The target is an alpha-amylase inhibitor from Streptomyces. Its site is a patch of strands and loops that combines aromatic, aliphatic and charged side chains.

Target sequence: MRRFMRSTIVVSVAALAVAASGSAQAESQDDAGSRLAAPDCVTFSADWRYTFVTNDCSDTLTVKVVYRDGTDVPCRLAPPKALITFPGYGTSGNEVLGVDVC

The binder is a nanobody, numbered sequentially along its chain rather than by an antibody scheme.

Starting design: EVQLVESGGGTVQPGGSLRLSCEVSGTSIIILAMGWDRQAPGKQRELVATIFDDGELDYADSVKGRFAISRDKDKNTVYLEMNNLKPEDTAVYYCDVPWPYVGGRPIHLSWGQGTQVTVSS

Predicted complex (target, then binder):
Amino acid sequence: MRRFMRSTIVVSVAALAVAASGSAQAESQDDAGSRLAAPDCVTFSADWRYTFVTNDCSDTLTVKVVYRDGTDVPCRLAPPKALITFPGYGTSGNEVLGVDVC
Amino acid sequence: EVQLVESGGGTVQPGGSLRLSCEVSGTSIIILAMGWDRQAPGKQRELVATIFDDGELDYADSVKGRFAISRDKDKNTVYLEMNNLKPEDTAVYYCDVPWPYVGGRPIHLSWGQGTQVTVSS
Repeated sequence: MRRFMRSTIVVSVAALAVAASGSAQAESQDDAGSRLAAPDCVTFSADWRYTFVTNDCSDTLTVKVVYRDGTDVPCRLAPPKALITFPGYGTSGNEVLGVDVC
Repeated sequence: EVQLVESGGGTVQPGGSLRLSCEVSGTSIIILAMGWDRQAPGKQRELVATIFDDGELDYADSVKGRFAISRDKDKNTVYLEMNNLKPEDTAVYYCDVPWPYVGGRPIHLSWGQGTQVTVSS
């Protein structure tokens, strides 16, 4: 099994590459949760009525807000410098957890 | 000076209809969304409906299928068509608008006097 012997050594390089990507990057290793946090140049501010999302990145992104109660919202296009709005967290104990890329 | 003026309230019988209006005046600031809230005596203020700048709509479950929000962007005016009104819809209705920010973050405006809707049984 020539390929098996090489595979065991080479496969560890792939895992190393994930670690070498400098953990500061958004990790997309887990497809079970499918949560891809937006880059740090995307920021948000929320109250009970509105969630405001700003894209200060240089690229156009497609983003959505993540809520504690699992409320699903459409992904929205966010060009550079865009300020866009999403629903707030309401008055029933919900919370905005963050912004994901879609 | 920015002002929100709600109008169109009144007293109707159950099953009746009303159309609310809210005009935002005194600025050319870009308005990212417009909406309606309501507050009945002794209750917390609650979301009724929102129209976002991309045309997406959001409604409270209690009004879906009966109320319709719409917007005239040229006039910075939002409307709420209320159909099949029920006694539990009795409240003061307020226009709600996000504002760009104070102190570096966006806030929302809901400073109108409101317009009373009364559904008498």

The starting design covers target W48, R49, Y50 and F52, and reaches across to P74, R76, L83 and T85 to P87. Both chains have an F52. All structures and binding effects here are predicted by computation, not measured. Each round alters the parent, meaning the best design so far.

Round 1 makes G35A in CDR1 and P98F in CDR3, and predicted binding is greatly reduced. In the parent, G35 grazes target R49 and Y50, while P98 rests against target Y50 and F52. The variant has no reliable pose. Both substitutions add bulk near target Y50, so crowding is plausible, but either could be responsible.

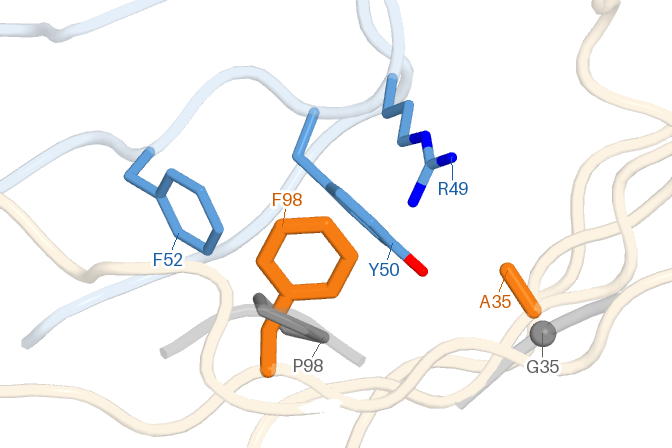
P98F and G35A beside target R49, Y50 and F52, with old side chains in gray, new ones in orange and target residues in blue. Here and below, any dashes link polar atoms that lie close in one sampled model; some don't hold up in repeat predictions, and the text doesn't count them.

Round 2 pairs L32E in CDR1 with F52Y in CDR2, leaving predicted binding essentially unchanged. Glutamate largely gives up the leucine's packing on target L83 and T85. Tyrosine loses target R76 but stays on T85, F86 and P87, probably because the aromatic ring is preserved. The parent is kept.

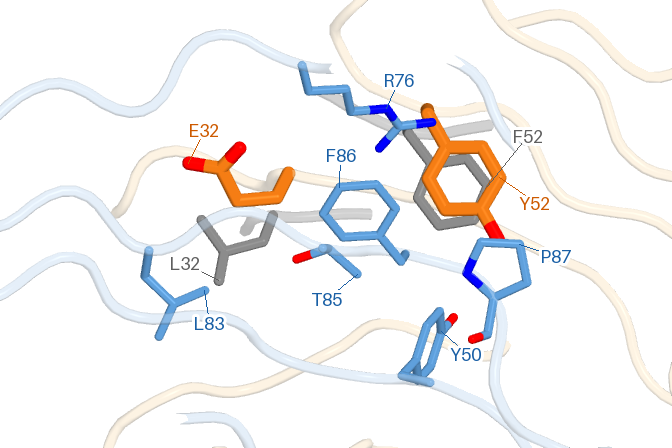
F52Y and L32E near target R76, L83, T85, F86 and P87.

With T50N and D54E, both in CDR2, round 3 gives a poorer predicted binder. Asparagine keeps the hydrogen bond to target R49, and glutamate keeps the salt bridge to target R76. However, target R49 loses its backbone hydrogen bond with binder A49 and its salt bridge with binder D96. Even conservative substitutions may upset this polar network, and new contacts from binder D37 and E56 do not appear to compensate.

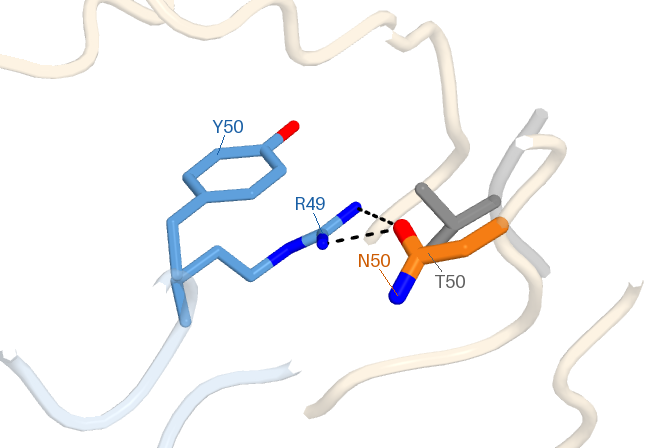
T50N beside target R49 and Y50.

Round 4 tries L32F and P98R, and the predicted effect is strongly negative. The parent's L32 lies on target L83 and T85, and P98 on target Y50 and F52, but the variant cannot be placed with confidence. A long, charged arginine may fit poorly against those rings, though the larger residue at 32 could also contribute.

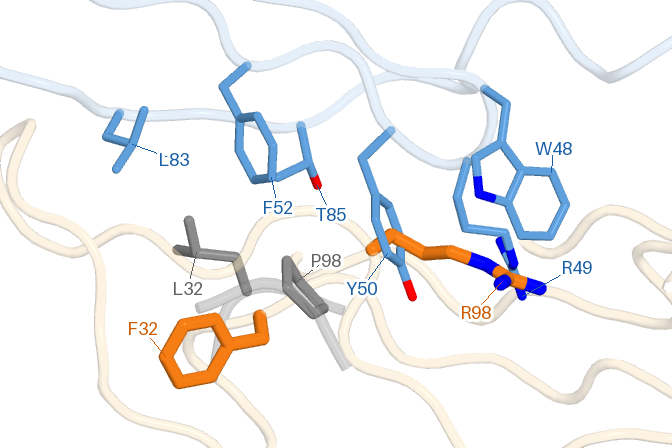
P98R and L32F laid onto the parent's pose, near target Y50, F52, L83 and T85.

The round 5 variant, T50E with F52W, is expected to be a weaker binder. It has no dependable pose, so the fate of T50's hydrogen bond to target R49 and of the ring's packing on target T85 to P87 is unknown. Glutamate might seem a natural partner for R49, but binder D37 and D96 already supply negative charge there. Tryptophan may also be too large.

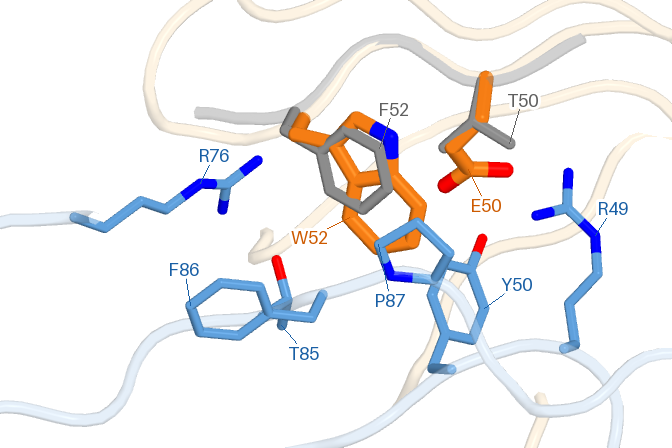
F52W and T50E laid onto the parent's pose, near target R49, Y50, R76 and T85 to P87.

Round 6 combines G35I with I107F in CDR3, and predicted binding falls sharply. The original residues make only glancing contact, G35 with target R49 and Y50, and I107 with target F52. Enlarging both leaves no credible pose, a reminder that light contact need not mean spare room.

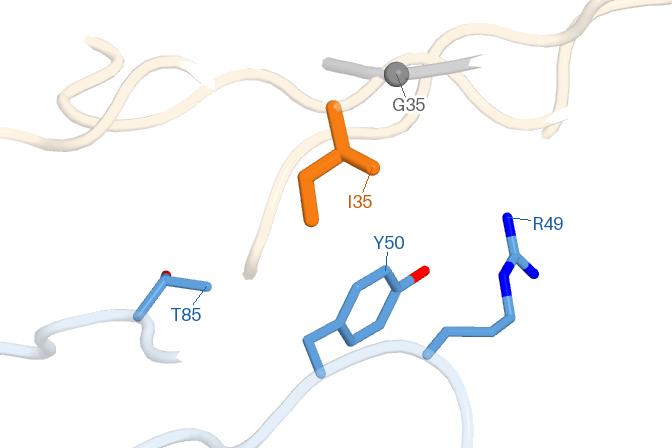
G35I near target R49, Y50 and T85.

In round 7, P98I and P106I in CDR3 have little net predicted effect. I98 retains target Y50 and F52 and adds T85, whereas I106 loses the proline's contact with target F52 and L83. The pose shifts so that binder I107 takes over that surface, suggesting an adaptable loop. The parent stays.

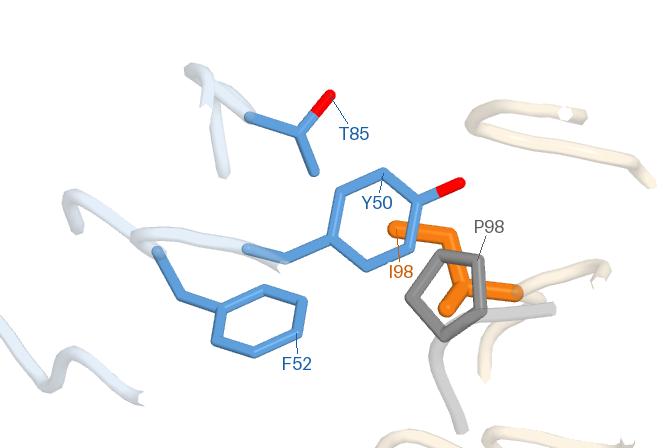
P98I against target Y50, F52 and T85.

Round 8 introduces A33Q in CDR1 and F52I, producing a much poorer predicted binder. In the parent, A33 sits against target Y50 and the phenylalanine spans target R76 and T85 to P87. No trustworthy pose remains. Glutamine may crowd the tyrosine, isoleucine may be a poor replacement for a flat ring, or both.

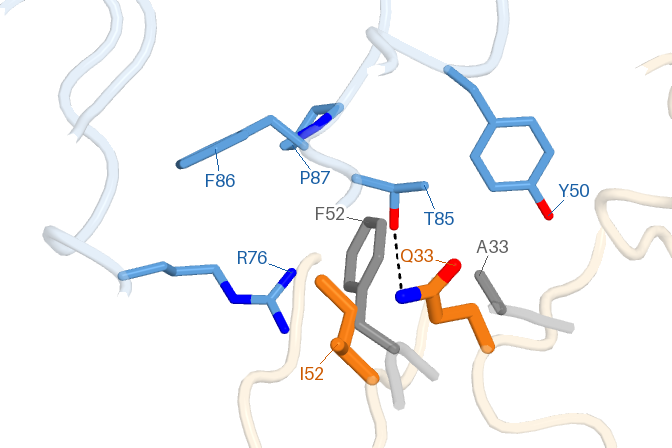
F52I and A33Q near target Y50, R76 and T85 to P87.

Round 9 makes P106Q and H108G in CDR3, and predicted binding is about the same. Neither new residue holds a steady contact, although P106 lay on target F52 and L83, and H108 on target W48, R49 and Y50. The pose shifts, bringing binder I107 onto target F52 and L83 and binder Q44 onto target T91, which may offset the losses. The variant is not adopted.

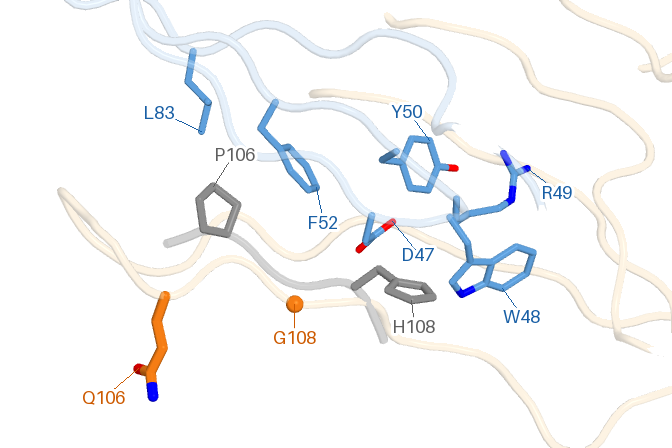
H108G and P106Q near target D47 to Y50, F52 and L83.

Round 10 makes H108R alone, and predicted binding is improved. Arginine gives up the histidine's contact with target W48, keeps R49 and Y50, and forms a salt bridge with target D47. Its reach and positive charge probably suit this acidic spot. Binder D37 also gains packing on target R49. This variant becomes the parent.

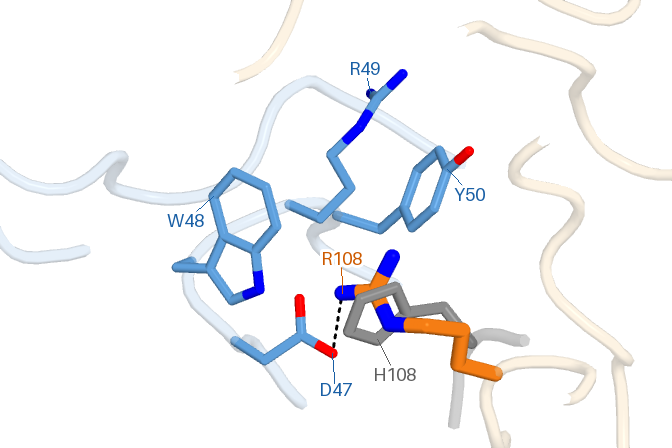
H108R beside target D47, W48, R49 and Y50.

For F52V in round 11, the predicted effect is large and negative. The parent's ring covers target T85, F86 and P87, while the valine variant has no reliable pose. This single substitution shows that the position matters, probably because a short, branched side chain cannot cover the same surface.

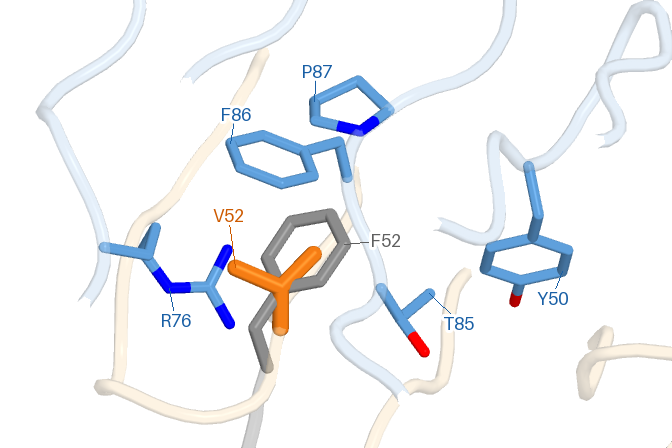
F52V near target Y50, R76 and T85 to P87.

Round 12 brings P98A and L109I in CDR3, and the result is expected to be a stronger binder. Alanine keeps the packing on target Y50 and F52. Where L109 had no steady contact, I109 lies against target D47, Y50 and F52. The pose shifts, engaging target G90 and T91 through binder framework residues L47 and R45, while binder L32 leaves target T85. The smaller residue at 98 may let the loop settle differently, but the two effects cannot be separated. Both substitutions are carried forward.

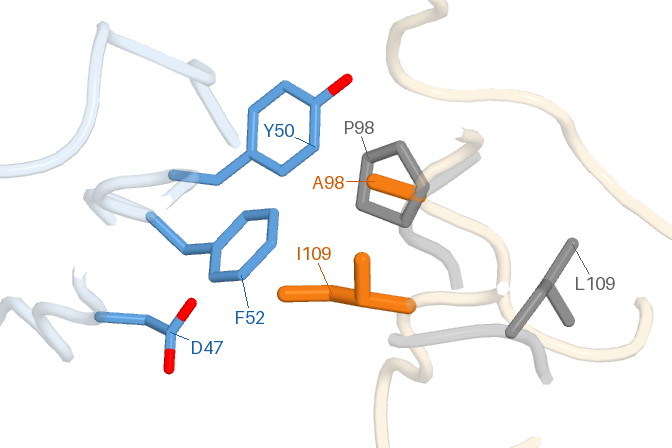
P98A and L109I beside target D47, Y50 and F52.

With L32S and M34T in CDR1, round 13 sees predicted binding reduced. Serine loses the leucine's packing on target F52 and L83, while position 34 only brushes target Y50 before and after. Other contacts rearrange, including a new salt bridge from binder D53 to target R76. Lost packing may be the cost, or M34T may disturb the nanobody's own core.

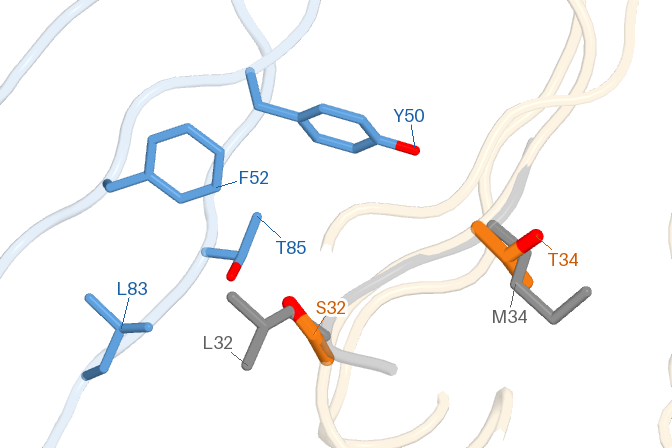
L32S and M34T near target Y50, F52, L83 and T85.

Round 14 tests L32K, with no appreciable change in predicted binding. Lysine loses target F52 but still packs on L83 and adds a hydrogen bond to its backbone. This looks like an even trade of nonpolar for polar contact, and the parent is retained.

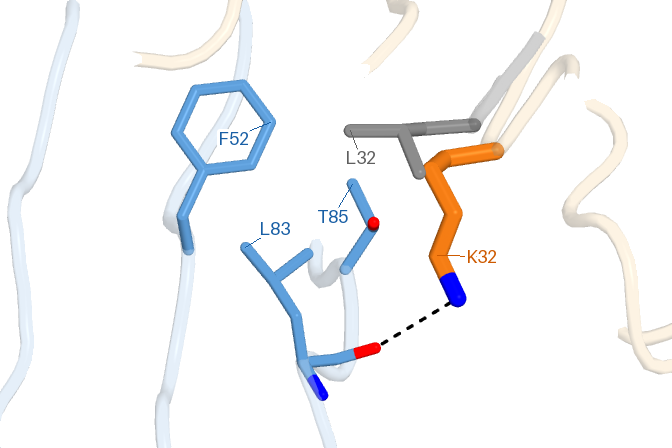
L32K near target F52, L83 and T85.

Round 15 combines T50P with D96Q in CDR3, giving a far poorer predicted binder. Both positions still touch target Y50, but proline loses the hydrogen bond to target R49 and glutamine loses the salt bridge. Binder A49's backbone bond to that arginine also disappears, and binder R45 comes close to it, positive against positive. Stripping R49 of partners is the likely cause.

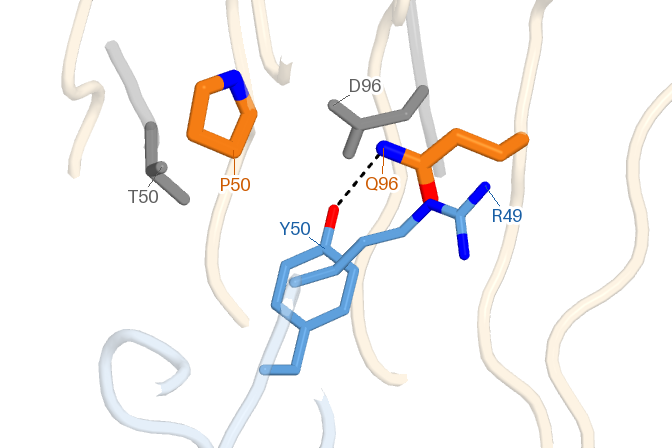
D96Q and T50P beside target R49 and Y50.

In round 16, F52Y and D58S in CDR2 have a negative predicted effect. Tyrosine keeps the phenylalanine's contacts and adds target R76, but serine nearly loses the aspartate's packing on target P87. Binder I109 also leaves target F52. Tyrosine was tolerated in round 2, which points tentatively to D58S, although the parent and accompanying substitution differ.

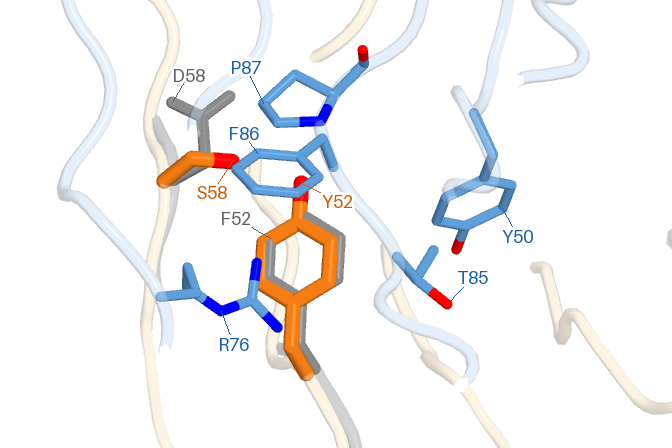
F52Y and D58S near target Y50, R76 and T85 to P87.

Round 17 pairs L32K with P100M in CDR3, and the predicted effect is positive. Lysine again trades target F52 for a hydrogen bond to the L83 backbone, now with a backbone hydrogen bond to target T85 as well. Binder F52 and D54 gain packing on target R76. M100 merely skims target L83, where proline had no steady contact. Since L32K alone was neutral, the gain seems to need P100M, perhaps through a freer loop. This variant is the new parent.

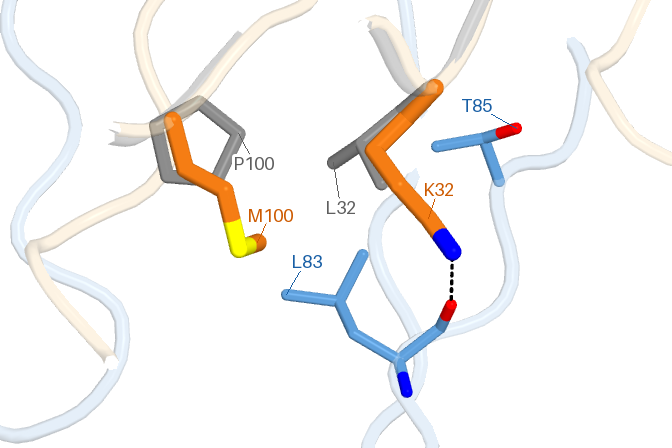
L32K and P100M near target L83 and T85, with the old binder laid onto the new pose.

Round 18 makes A98Y, and the variant is expected to be a much weaker binder. Tyrosine keeps target Y50 and F52 and adds T85, but binder I109 loses target D47 and F52, and binder W111 loses target R49. The large ring appears to displace its neighbors, consistent with the losses that accompanied phenylalanine and arginine here.

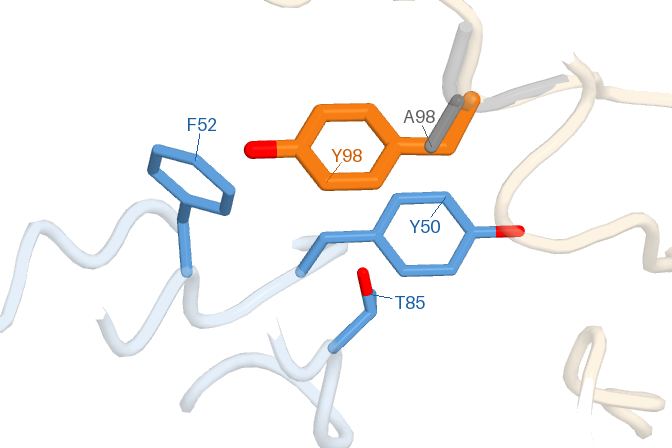
A98Y against target Y50, F52 and T85.

The best design is that of round 17, carrying L32K, P98A, P100M, H108R and L109I. It has a confidently modelled interface and is a far better predicted binder than the start.

Final design: EVQLVESGGGTVQPGGSLRLSCEVSGTSIIIKAMGWDRQAPGKQRELVATIFDDGELDYADSVKGRFAISRDKDKNTVYLEMNNLKPEDTAVYYCDVAWMYVGGRPIRISWGQGTQVTVSS

In this model, binder I107, I109 and S110 also hydrogen bond to target V11, I9 and T8, respectively. Binder R108 now rests on target V10, so its earlier salt bridge with D47 does not persist.

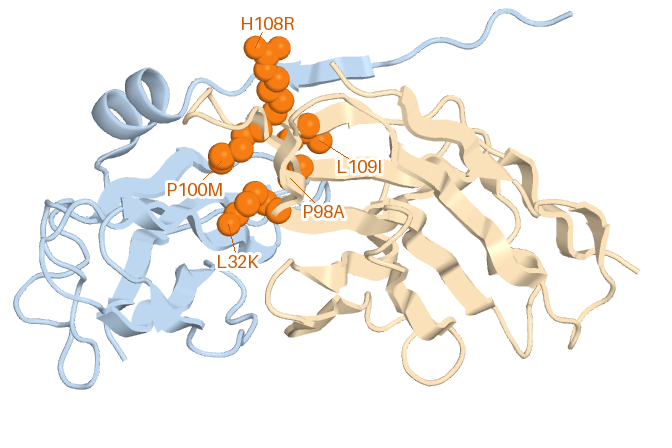
The final complex, with the target pale blue, the binder pale orange and side chains that differ from the start as orange spheres.

Against this target, the predictions favor a polar network around target R49, supplied by binder D37, T50, D96 and the A49 backbone. They favor phenylalanine at binder 52 over target T85 to P87, with tyrosine a possible alternative. Target Y50 and F52 are best met by a compact residue at binder 98, with alanine there and isoleucine at 109 the preferred pair. Arginine is favored at binder 108, as is lysine at 32 when paired with methionine at 100, while acidic binder D54 complements target R76. The predictions argue against aromatic or long charged residues at 98, small aliphatic residues at 52, and removing the partners of target R49. Added bulk at binder 33 or 35 also looks unfavorable, though it was only tried alongside other substitutions.